Side-chain swaps in a minibinder against a DUF2018 protein

The target was a DUF2018 domain-containing protein, or possibly one domain of it.

Target sequence: MVYEDDDDFLMGTPQSKFFDILFHANRELVKNKLLQCIDRYNAMELLLEKTLGEAVLEEQIQGTLLGNPDAILERNNNLFIALMGDILSQNE

The binder was a helical miniprotein of 88 residues.

Starting sequence: SAEELSKALIAKLREEYEKAEDPVLKRHIGDLGLLANYVLVKLEAGTLSAETKKNAFFVMEMLAQKISKRSGSSEILDMFLALAKASQ

The two are predicted to dock like this:
């Protein structure tokens, strides 16, 4: 499908607008936000590894991703919006 | 209603988007329009969570303030603030 008369108003998603804002943001702010996300990811993995073990955890993560695509998309969109707010508020 | 105010804001943003020649202003208007439409779709579907509303309205307010500052008109900001009040 090719759009012949694109209406570029309202084009995009929370994901695409997040990256648009990110590309115009302070580099140190972006770095710090990414490091925070990485730390949080590892904290959650450490907590779950204690109960499930590494192999079962990985299997359940993959199963969750494959079985819940709409829920993951919705959670991703909300997180993109929250991160937009963090970046805009700190970028003056 | 919040739905009617969202539609009015989006219509105004489309009008201002097409008029804007300043690429930074045009970008802010587009970003606000996308978020307003995202909120409207969820309002119409009855699926706008409290967390999504809080996050989206925070970003929308900041964009509306940037638009007001850069354009010299508070009309978009005033329309957003009316929407925010109606959405409480």
């Amino acid at each position: 499908m090719v759009y012949e008369d694109d209406d570029d108003f309202l084009m995009g998603t929370p994901q695409s607008k997040f990256f648009d804002i990110l590309f115009h943001a302070n580099r140190e702010l972006v770095k710090n936000k990414l490091l925070q996300c990485i730390d949080r990811y590892n904290a959650m993995e450490l907590l779950l590894e204690k109960t499930l073990g590494e192999a079962v955890l990985e299997e359940q993560i993959q199963g969750t991703l494959l079985g819940n695509p709409d829920a993951i998309l919705e959670r991703n969109n909300n997180l993109f919006i929250a991160l937009m707010g963090d970046i805009l508020s700190q970028n003056e | 209603s919040a739905e009617e105010l969202s539609k009015a804001l989006i219509a105004k943003l489309r009008e201002e988007y097409e008029k804007a020649e300043d690429p930074v202003l045009k970008r802010h208007i587009g970003d606000l329009g996308l978020l307003a439409n995202y909120v409207l779709v969820k309002l119409e579907a009855g699926t706008l969570s409290a967390e999504t509303k809080k996050n989206a309205f925070f970003v929308m307010e900041m964009l509306a303030q940037k638009i007001s500052k850069r354009s010299g008109s508070s009309e978009i900001l005033d329309m957003f603030l009316a929407l925010a009040k109606a959405s409480q």

The site joined two parts of the target. Near the N terminus, acidic Asp7 and Asp8 led into hydrophobic Phe9 and Leu10, followed by Gly12, Thr13, Pro14 and Lys17. Near the C terminus, a helix presented Asn78, Ile81, Met84, Gly85, Leu88 and Ser89. The binder's first helix lay against target Phe9, its third followed the C-terminal helix, and its second spanned both parts.

Nothing was measured in a laboratory: every structure and outcome was a computer prediction. Each variant was made from the best design so far, called the template, and compared with it. All swaps were in the binder.

1. Asp31 to Asn, Gly33 to Leu, Thr52 to His and Met62 to Leu were made together. Asp31 had formed a salt bridge with target Lys17, close to target Asp20, and Gly33 had grazed target Phe9 and Leu10. Thr52 had hydrogen-bonded to target Asn78, and Met62 had rested on target Leu88 and Ser89. The variant was a far poorer predicted binder. It could not be placed reliably on the target, so no single swap could be blamed.

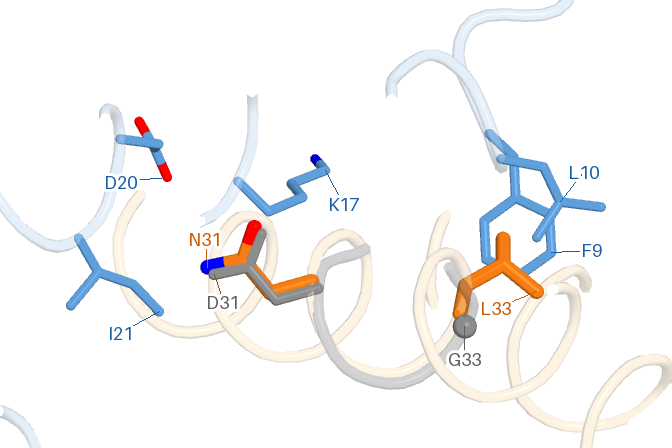
Asp31 to Asn and Gly33 to Leu, laid onto the template's pose, with old side chains gray, new ones orange and target Phe9, Leu10, Lys17 and Asp20 blue. The close-ups each come from a single predicted structure, whose polar contacts are dashed; the text goes by what most predictions agree on, which may be fewer bonds.

2. This variant combined Leu13 to Arg, Arg14 to Ile, Glu51 to Lys and Phe58 to Ile. Leu13 and Arg14 had touched target Phe9, with Arg14 also pairing with target Asp7. Glu51 had hydrogen-bonded to target Asn78, and Phe58 had covered target Gly85 and Ser89. The set was predicted to diminish binding sharply. No dependable pose emerged to show whether altered charge or shape was responsible.

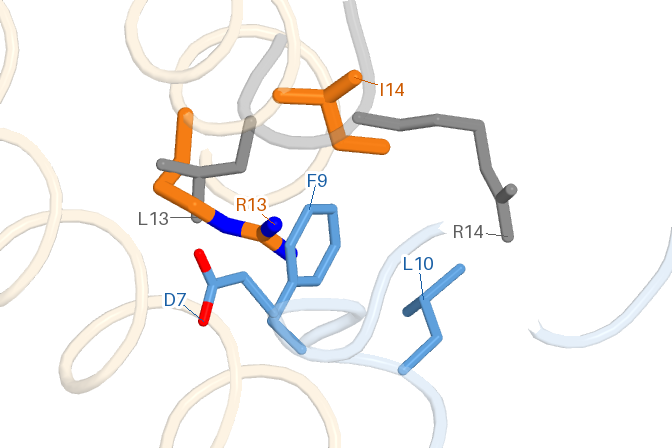
Arg14 to Ile and Leu13 to Arg near target Asp7, Phe9 and Leu10.

3. Ala56 to Ile enlarged a third-helix residue that had only brushed target Ile81. The result was a poorer predicted binder. Its placement was uncertain, although one plausible reading was that a branched side chain lacked room there.

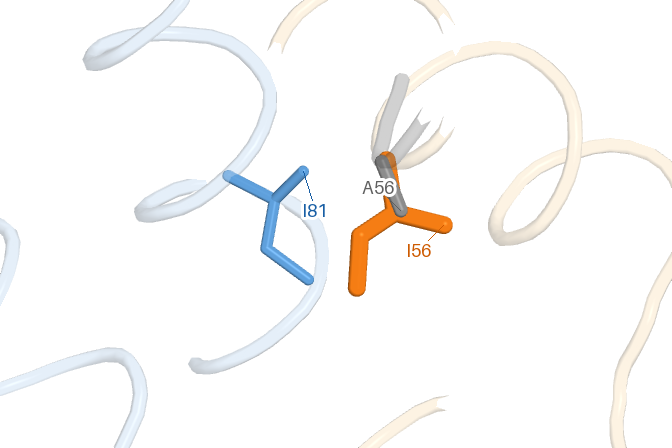
Ala56 to Ile beside target Ile81.

4. Leu34 to Phe changed a second-helix residue lying across target Gly12, Thr13, Pro14 and Lys17. The swap was predicted to boost binding greatly, and this variant became the template. Phe34 met the same residues, while binder Tyr17 lost its contact with target Asp8. The likely gain was in fit, since a flat ring can lie closely against a proline and the exposed backbone of a glycine.

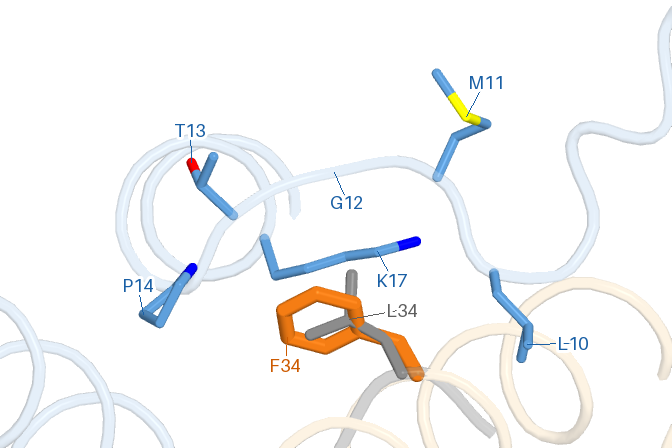
Leu34 to Phe with target Gly12, Thr13, Pro14 and Lys17.

5. In the third helix, Val59 to Tyr replaced a side chain nestled against target Ile81 and Met84. Predicted binding was essentially unchanged, and the template was kept. The tyrosine lay farther along the target helix, on Met84, Gly85 and Leu88, apparently trading one contact patch for a comparable one.

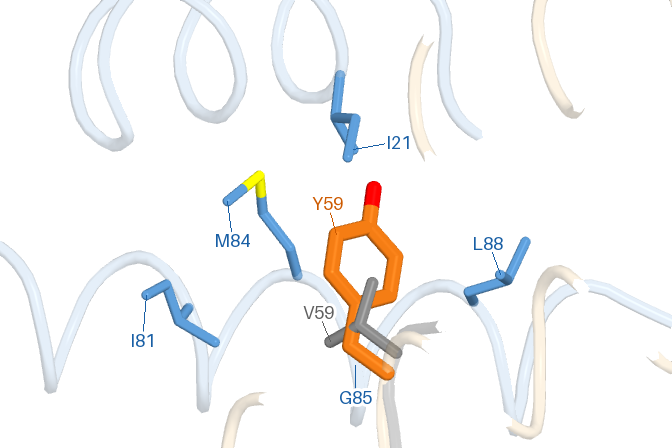
Val59 to Tyr among target Ile81, Met84, Gly85 and Leu88.

6. Glu51 to Asp shortened a third-helix side chain that had leaned on target Asn78 and hydrogen-bonded to it. The variant was neither a better nor a poorer predicted binder and was set aside. Asp51 scarcely reached the asparagine, which suggested that this hydrogen bond contributed little.

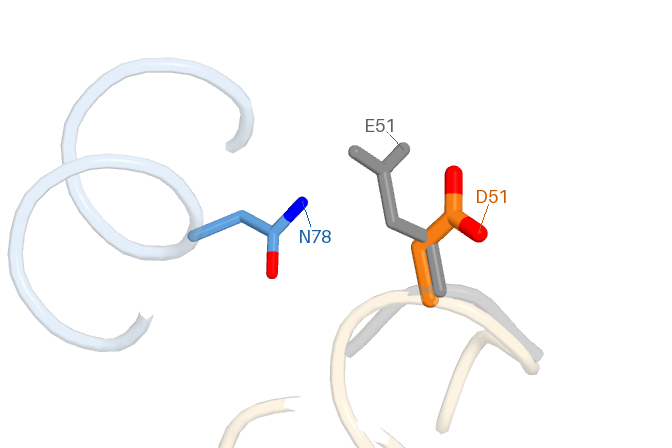
Glu51 to Asp beside target Asn78.

7. Lys42 to His, Thr47 to His, Phe58 to Thr and Leu63 to Ile came together. Lys42 had just reached target Glu74, and Thr47, in a loop, had no lasting contact. Phe58 had covered target Gly85 and Ser89, and Leu63 had met target Leu88. The combination was predicted to diminish binding. Of the new residues only Ile63 held a contact, still with target Leu88, while binder Val59 and Met62 picked up target Gly85. Repacking along the third helix may have been costly, but no swap was isolated.

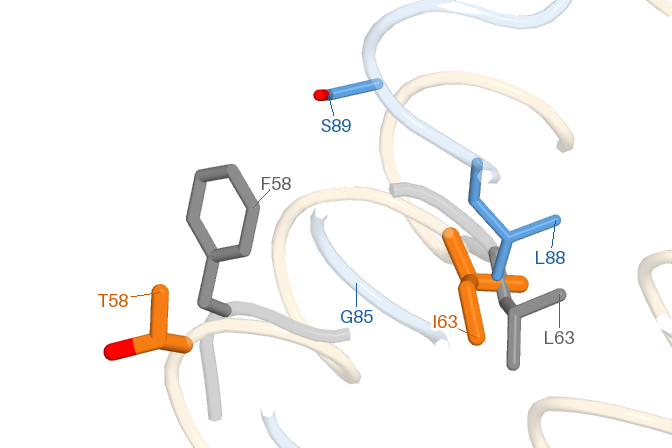
Phe58 to Thr and Leu63 to Ile with target Gly85, Leu88 and Ser89.

8. The swaps were Asp31 to Gly, Phe34 to Lys, Phe58 to Ile and Leu63 to Phe. On the target, the old residues had respectively engaged Lys17, the patch around Pro14, Gly85 with Ser89, and Leu88. A much poorer predicted binder resulted. Lys34 gained a salt bridge to target Asp5 and a hydrogen bond to the backbone of target Phe9, but left target Gly12, Thr13 and Pro14. Gly31 and Ile58 made little or no contact, and Phe63 extended to target Lys17 and Ile21. Losing the ring at binder position 34 probably contributed, given variant 4.

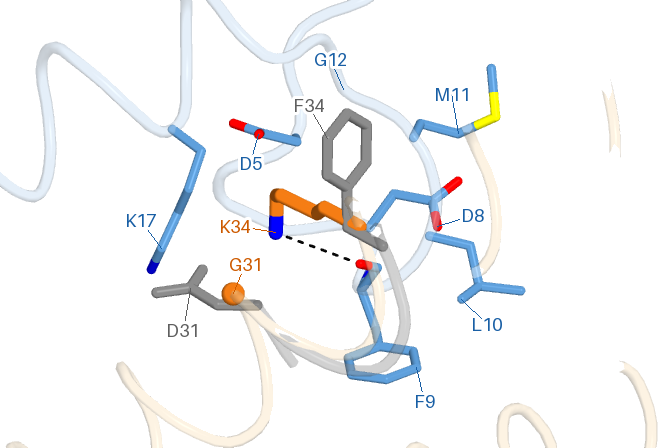
Phe34 to Lys and Asp31 to Gly near target Asp5, Phe9, Gly12 and Lys17.

9. Thr52 to Tyr altered a third-helix residue that, in this template, had lightly touched target Asn78. Binding was predicted to diminish steeply. The ring lay against target Asn77, Asn78 and Ile81, but binder Leu35 lost its hold on that isoleucine. The added bulk seemed to disrupt existing packing that was worth more than the new contacts.

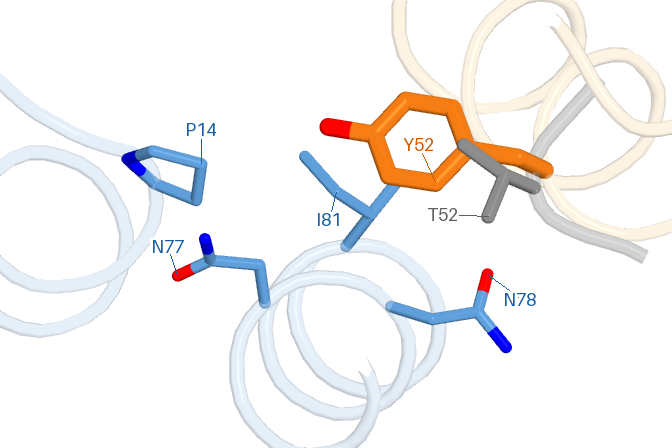
Thr52 to Tyr with target Asn77, Asn78 and Ile81.

10. In the first helix, Ile10 to Met replaced a residue that had skimmed target Phe9. Predicted binding stayed level, and the swap was not retained. Methionine settled against target Phe9 and Leu10, so extra hydrophobic contact here apparently offered little.

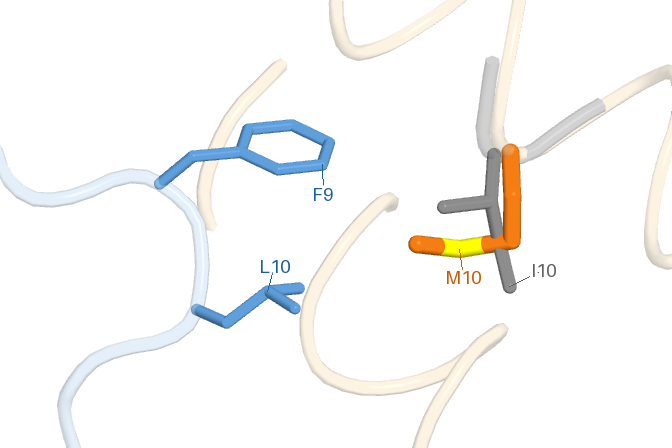
Ile10 to Met beside target Phe9 and Leu10.

11. Leu13 to Ala trimmed a first-helix side chain that had rested on target Phe9. This gave a better predicted binder, which became the template. Alanine still touched the ring, and the contacts did not explain the gain. Perhaps the smaller side chain accommodated the ring more easily.

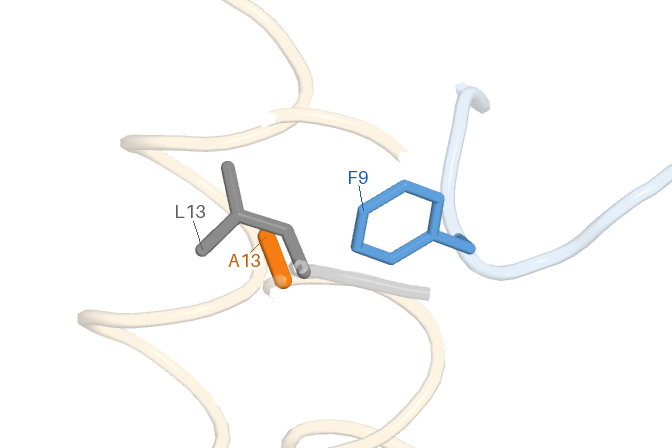
Leu13 to Ala beside target Phe9.

12. Asp31 to Trp, Tyr38 to Asn, Val59 to Ile and Met62 to Tyr spanned the second and third helices. Their former target partners were, in order, Lys17, Pro14 with Ile81, Ile81 with Met84, and Leu88 with Ser89. Together they were predicted to diminish binding severely. With no trustworthy pose, the loss of the Tyr38 ring could not be separated from the bulk added elsewhere.

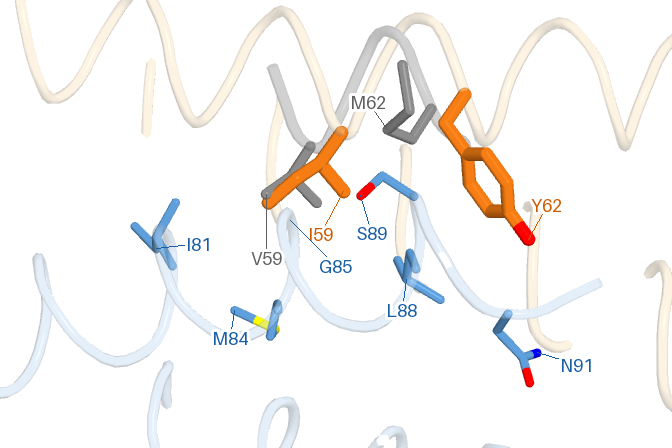
Val59 to Ile and Met62 to Tyr with target Ile81, Met84, Leu88 and Ser89.

13. Ala56 to Ile was tried on the template that now carried Phe34 and Ala13, where the alanine still only grazed target Ile81. The variant was a far poorer predicted binder. Ile56 made firm contact with that residue, but binder Leu35 and Asn55 both lost theirs, and binder Glu51 no longer leaned on target Asn78. The larger side chain probably acted as a wedge.

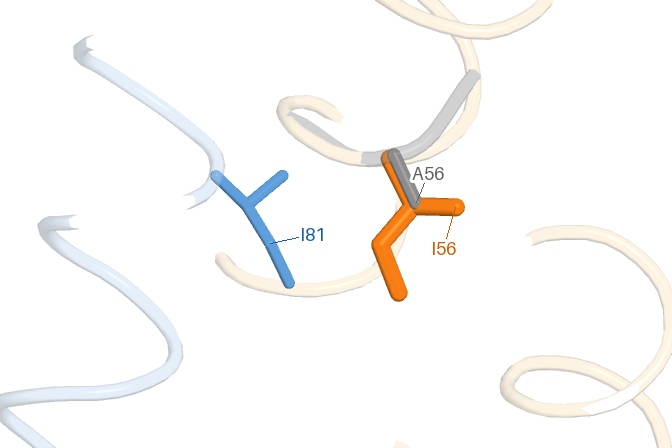
Ala56 to Ile next to target Ile81.

14. This variant carried Arg14 to Trp, Gly30 to Tyr, Asp31 to Tyr and Asn37 to Leu. Arg14 had engaged target Asp7 and Phe9, and Gly30 had brushed target Phe9 and Lys17. Asp31 had paired with that lysine, and Asn37 had touched target Leu10. The swaps were predicted to diminish binding greatly. No reliable pose was found, so crowding by the new aromatic rings remained a conjecture.

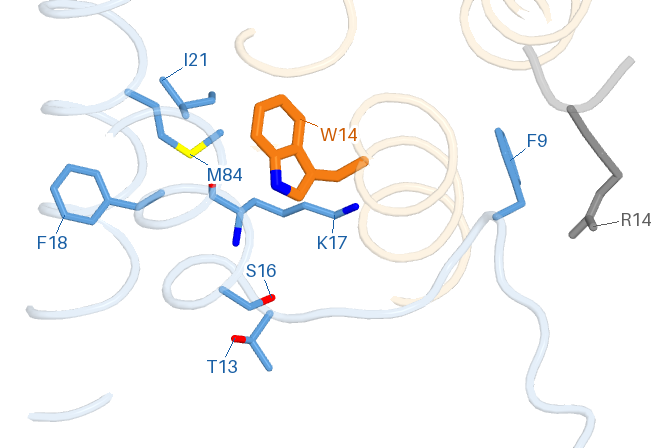
Arg14 to Trp, laid onto the template's pose, with target Phe9, Thr13, Lys17, Phe18 and Ile21.

15. Arg14 to Lys, Asp31 to Thr, Asn37 to Gly and Phe58 to Asp were combined. The first two positions had supplied salt bridges to target Asp7 and Lys17, while Asn37 had met target Leu10 and Phe58 had covered target Gly85 and Ser89. Predicted binding hardly moved, and the template stood. Both bridges vanished, as did the contacts from positions 37 and 58 and hydrogen bonds to target Asn78. New packing may have compensated: Thr31 reached target Leu88, binder Ile10 met target Leu10, and binder Val59 and Met62 met target Gly85. Neither bridge appeared indispensable.

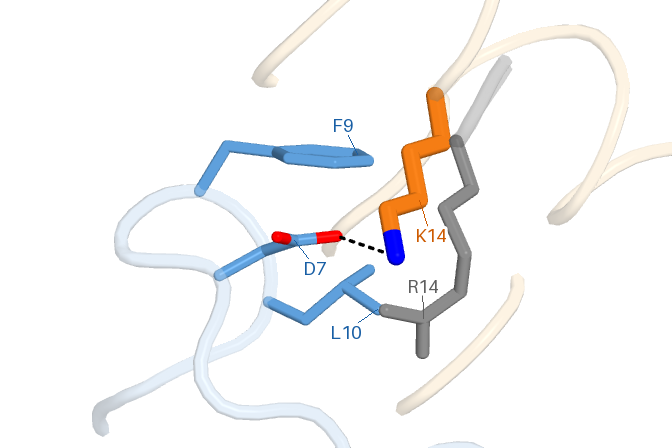
Arg14 to Lys near target Asp7, Phe9 and Leu10.

16. Ala56 to Met put a flexible, unbranched side chain where alanine had skimmed target Ile81. It yielded a much poorer predicted binder. Met56 pressed on that isoleucine while binder Leu35 and Tyr38 lost contact with it, and binder Glu51 lost its hydrogen bond to target Asn78. Taken with variants 3 and 13, this pointed to size more than branching as the problem.

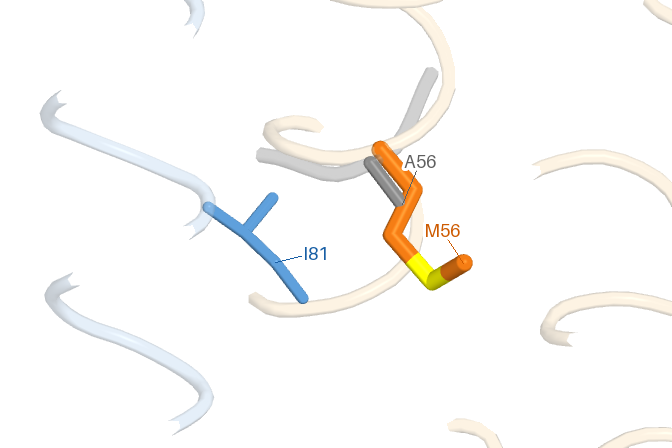
Ala56 to Met beside target Ile81.

17. Glu51 to Ser removed the charge from a hydrogen-bonding partner of target Asn78. The effect on predicted binding was negligible, so glutamate stayed. Serine kept a hydrogen bond but not the packing. As with aspartate, the position seemed tolerant of a shorter polar residue.

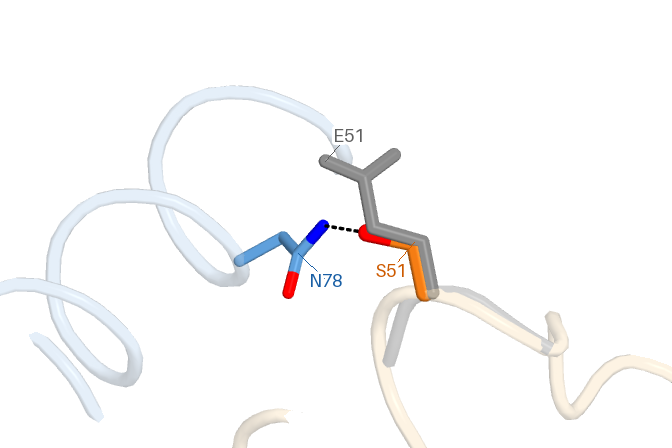
Glu51 to Ser beside target Asn78.

18. Arg14 to Lys and Tyr17 to Phe were joined by His28 to Glu and Ala36 to Leu. The first pair had touched target Phe9, with Arg14 also bridging to target Asp7, and the second pair had no persistent target contact. The variant was a poorer predicted binder. Lys14 and Phe17 stayed on target Phe9, the other two remained out of contact, and the bridge was lost. Since variant 15 had tolerated that loss, the contacts gave no clear explanation.

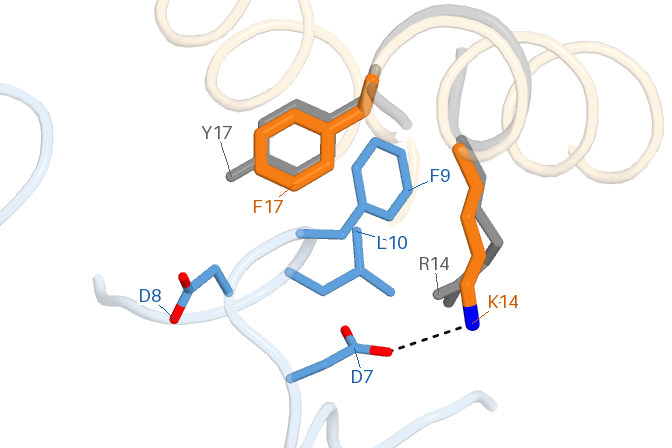
Arg14 to Lys and Tyr17 to Phe with target Asp7, Asp8 and Phe9.

19. Lys12 to Tyr, Ala36 to Leu, Leu43 to Glu and Val59 to Ala were made together. Only Val59 had held steady target contacts, with Ile81 and Met84. The set was predicted to boost binding and became the template. Ala59 touched the target only lightly and the other new residues stayed clear, while binder Leu35 gained target Met84 and binder Asn55 left target Ile81. The smaller residue may have made room for Leu35, although the other swaps could have helped by adjusting the binder's own fold.

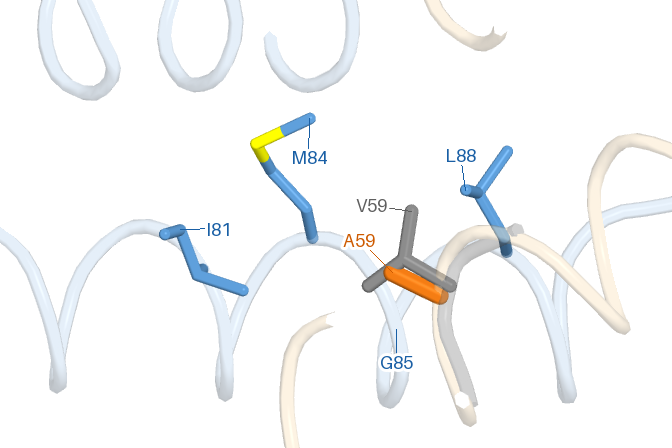
Val59 to Ala among target Ile81, Met84, Gly85 and Leu88.

Variant 19 was the best design overall, a far better predicted binder than the starting design, with a confidently modelled interface. It carried Leu34 to Phe and Leu13 to Ala, together with Lys12 to Tyr, Ala36 to Leu, Leu43 to Glu and Val59 to Ala.

Final sequence: SAEELSKALIAYAREEYEKAEDPVLKRHIGDLGFLLNYVLVKEEAGTLSAETKKNAFFAMEMLAQKISKRSGSSEILDMFLALAKASQ

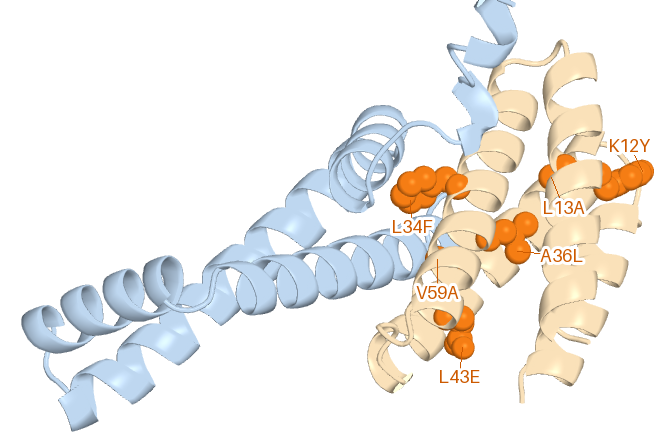
The final complex, with the target pale blue, the binder pale orange and side chains that differ from the start as orange spheres.

Against this target, the predictions most clearly favored an aromatic ring at binder position 34, lying over target Gly12, Thr13, Pro14 and Lys17. They also preferred alanine to leucine at position 13, where it joined binder Arg14 and Tyr17 around target Phe9. On the target's C-terminal helix, the favored design placed binder Leu35 and Tyr38 against target Ile81, and binder Met62 and Leu63 against target Leu88. Hydrophobic or aromatic side chains appeared to suit these positions, although none was varied alone.

Polar contacts seemed more negotiable. The best design kept salt bridges from binder Arg14, Asp31 and Lys42 to target Asp7, Lys17 and Glu74, along with hydrogen bonds to target Asn78. Yet one variant shed the first two bridges without a predicted penalty, and binder position 51 accepted shorter polar residues.

The main thing to avoid was bulk at binder positions 52 and 56. Wherever such variants could be placed, the new side chain reached target Ile81 at the expense of binder Leu35. Position 59 was more forgiving, accepting tyrosine and ending as alanine. The predictions thus favored keeping binder Thr52 and Ala56 small, leaving the second helix free to pack against target Ile81.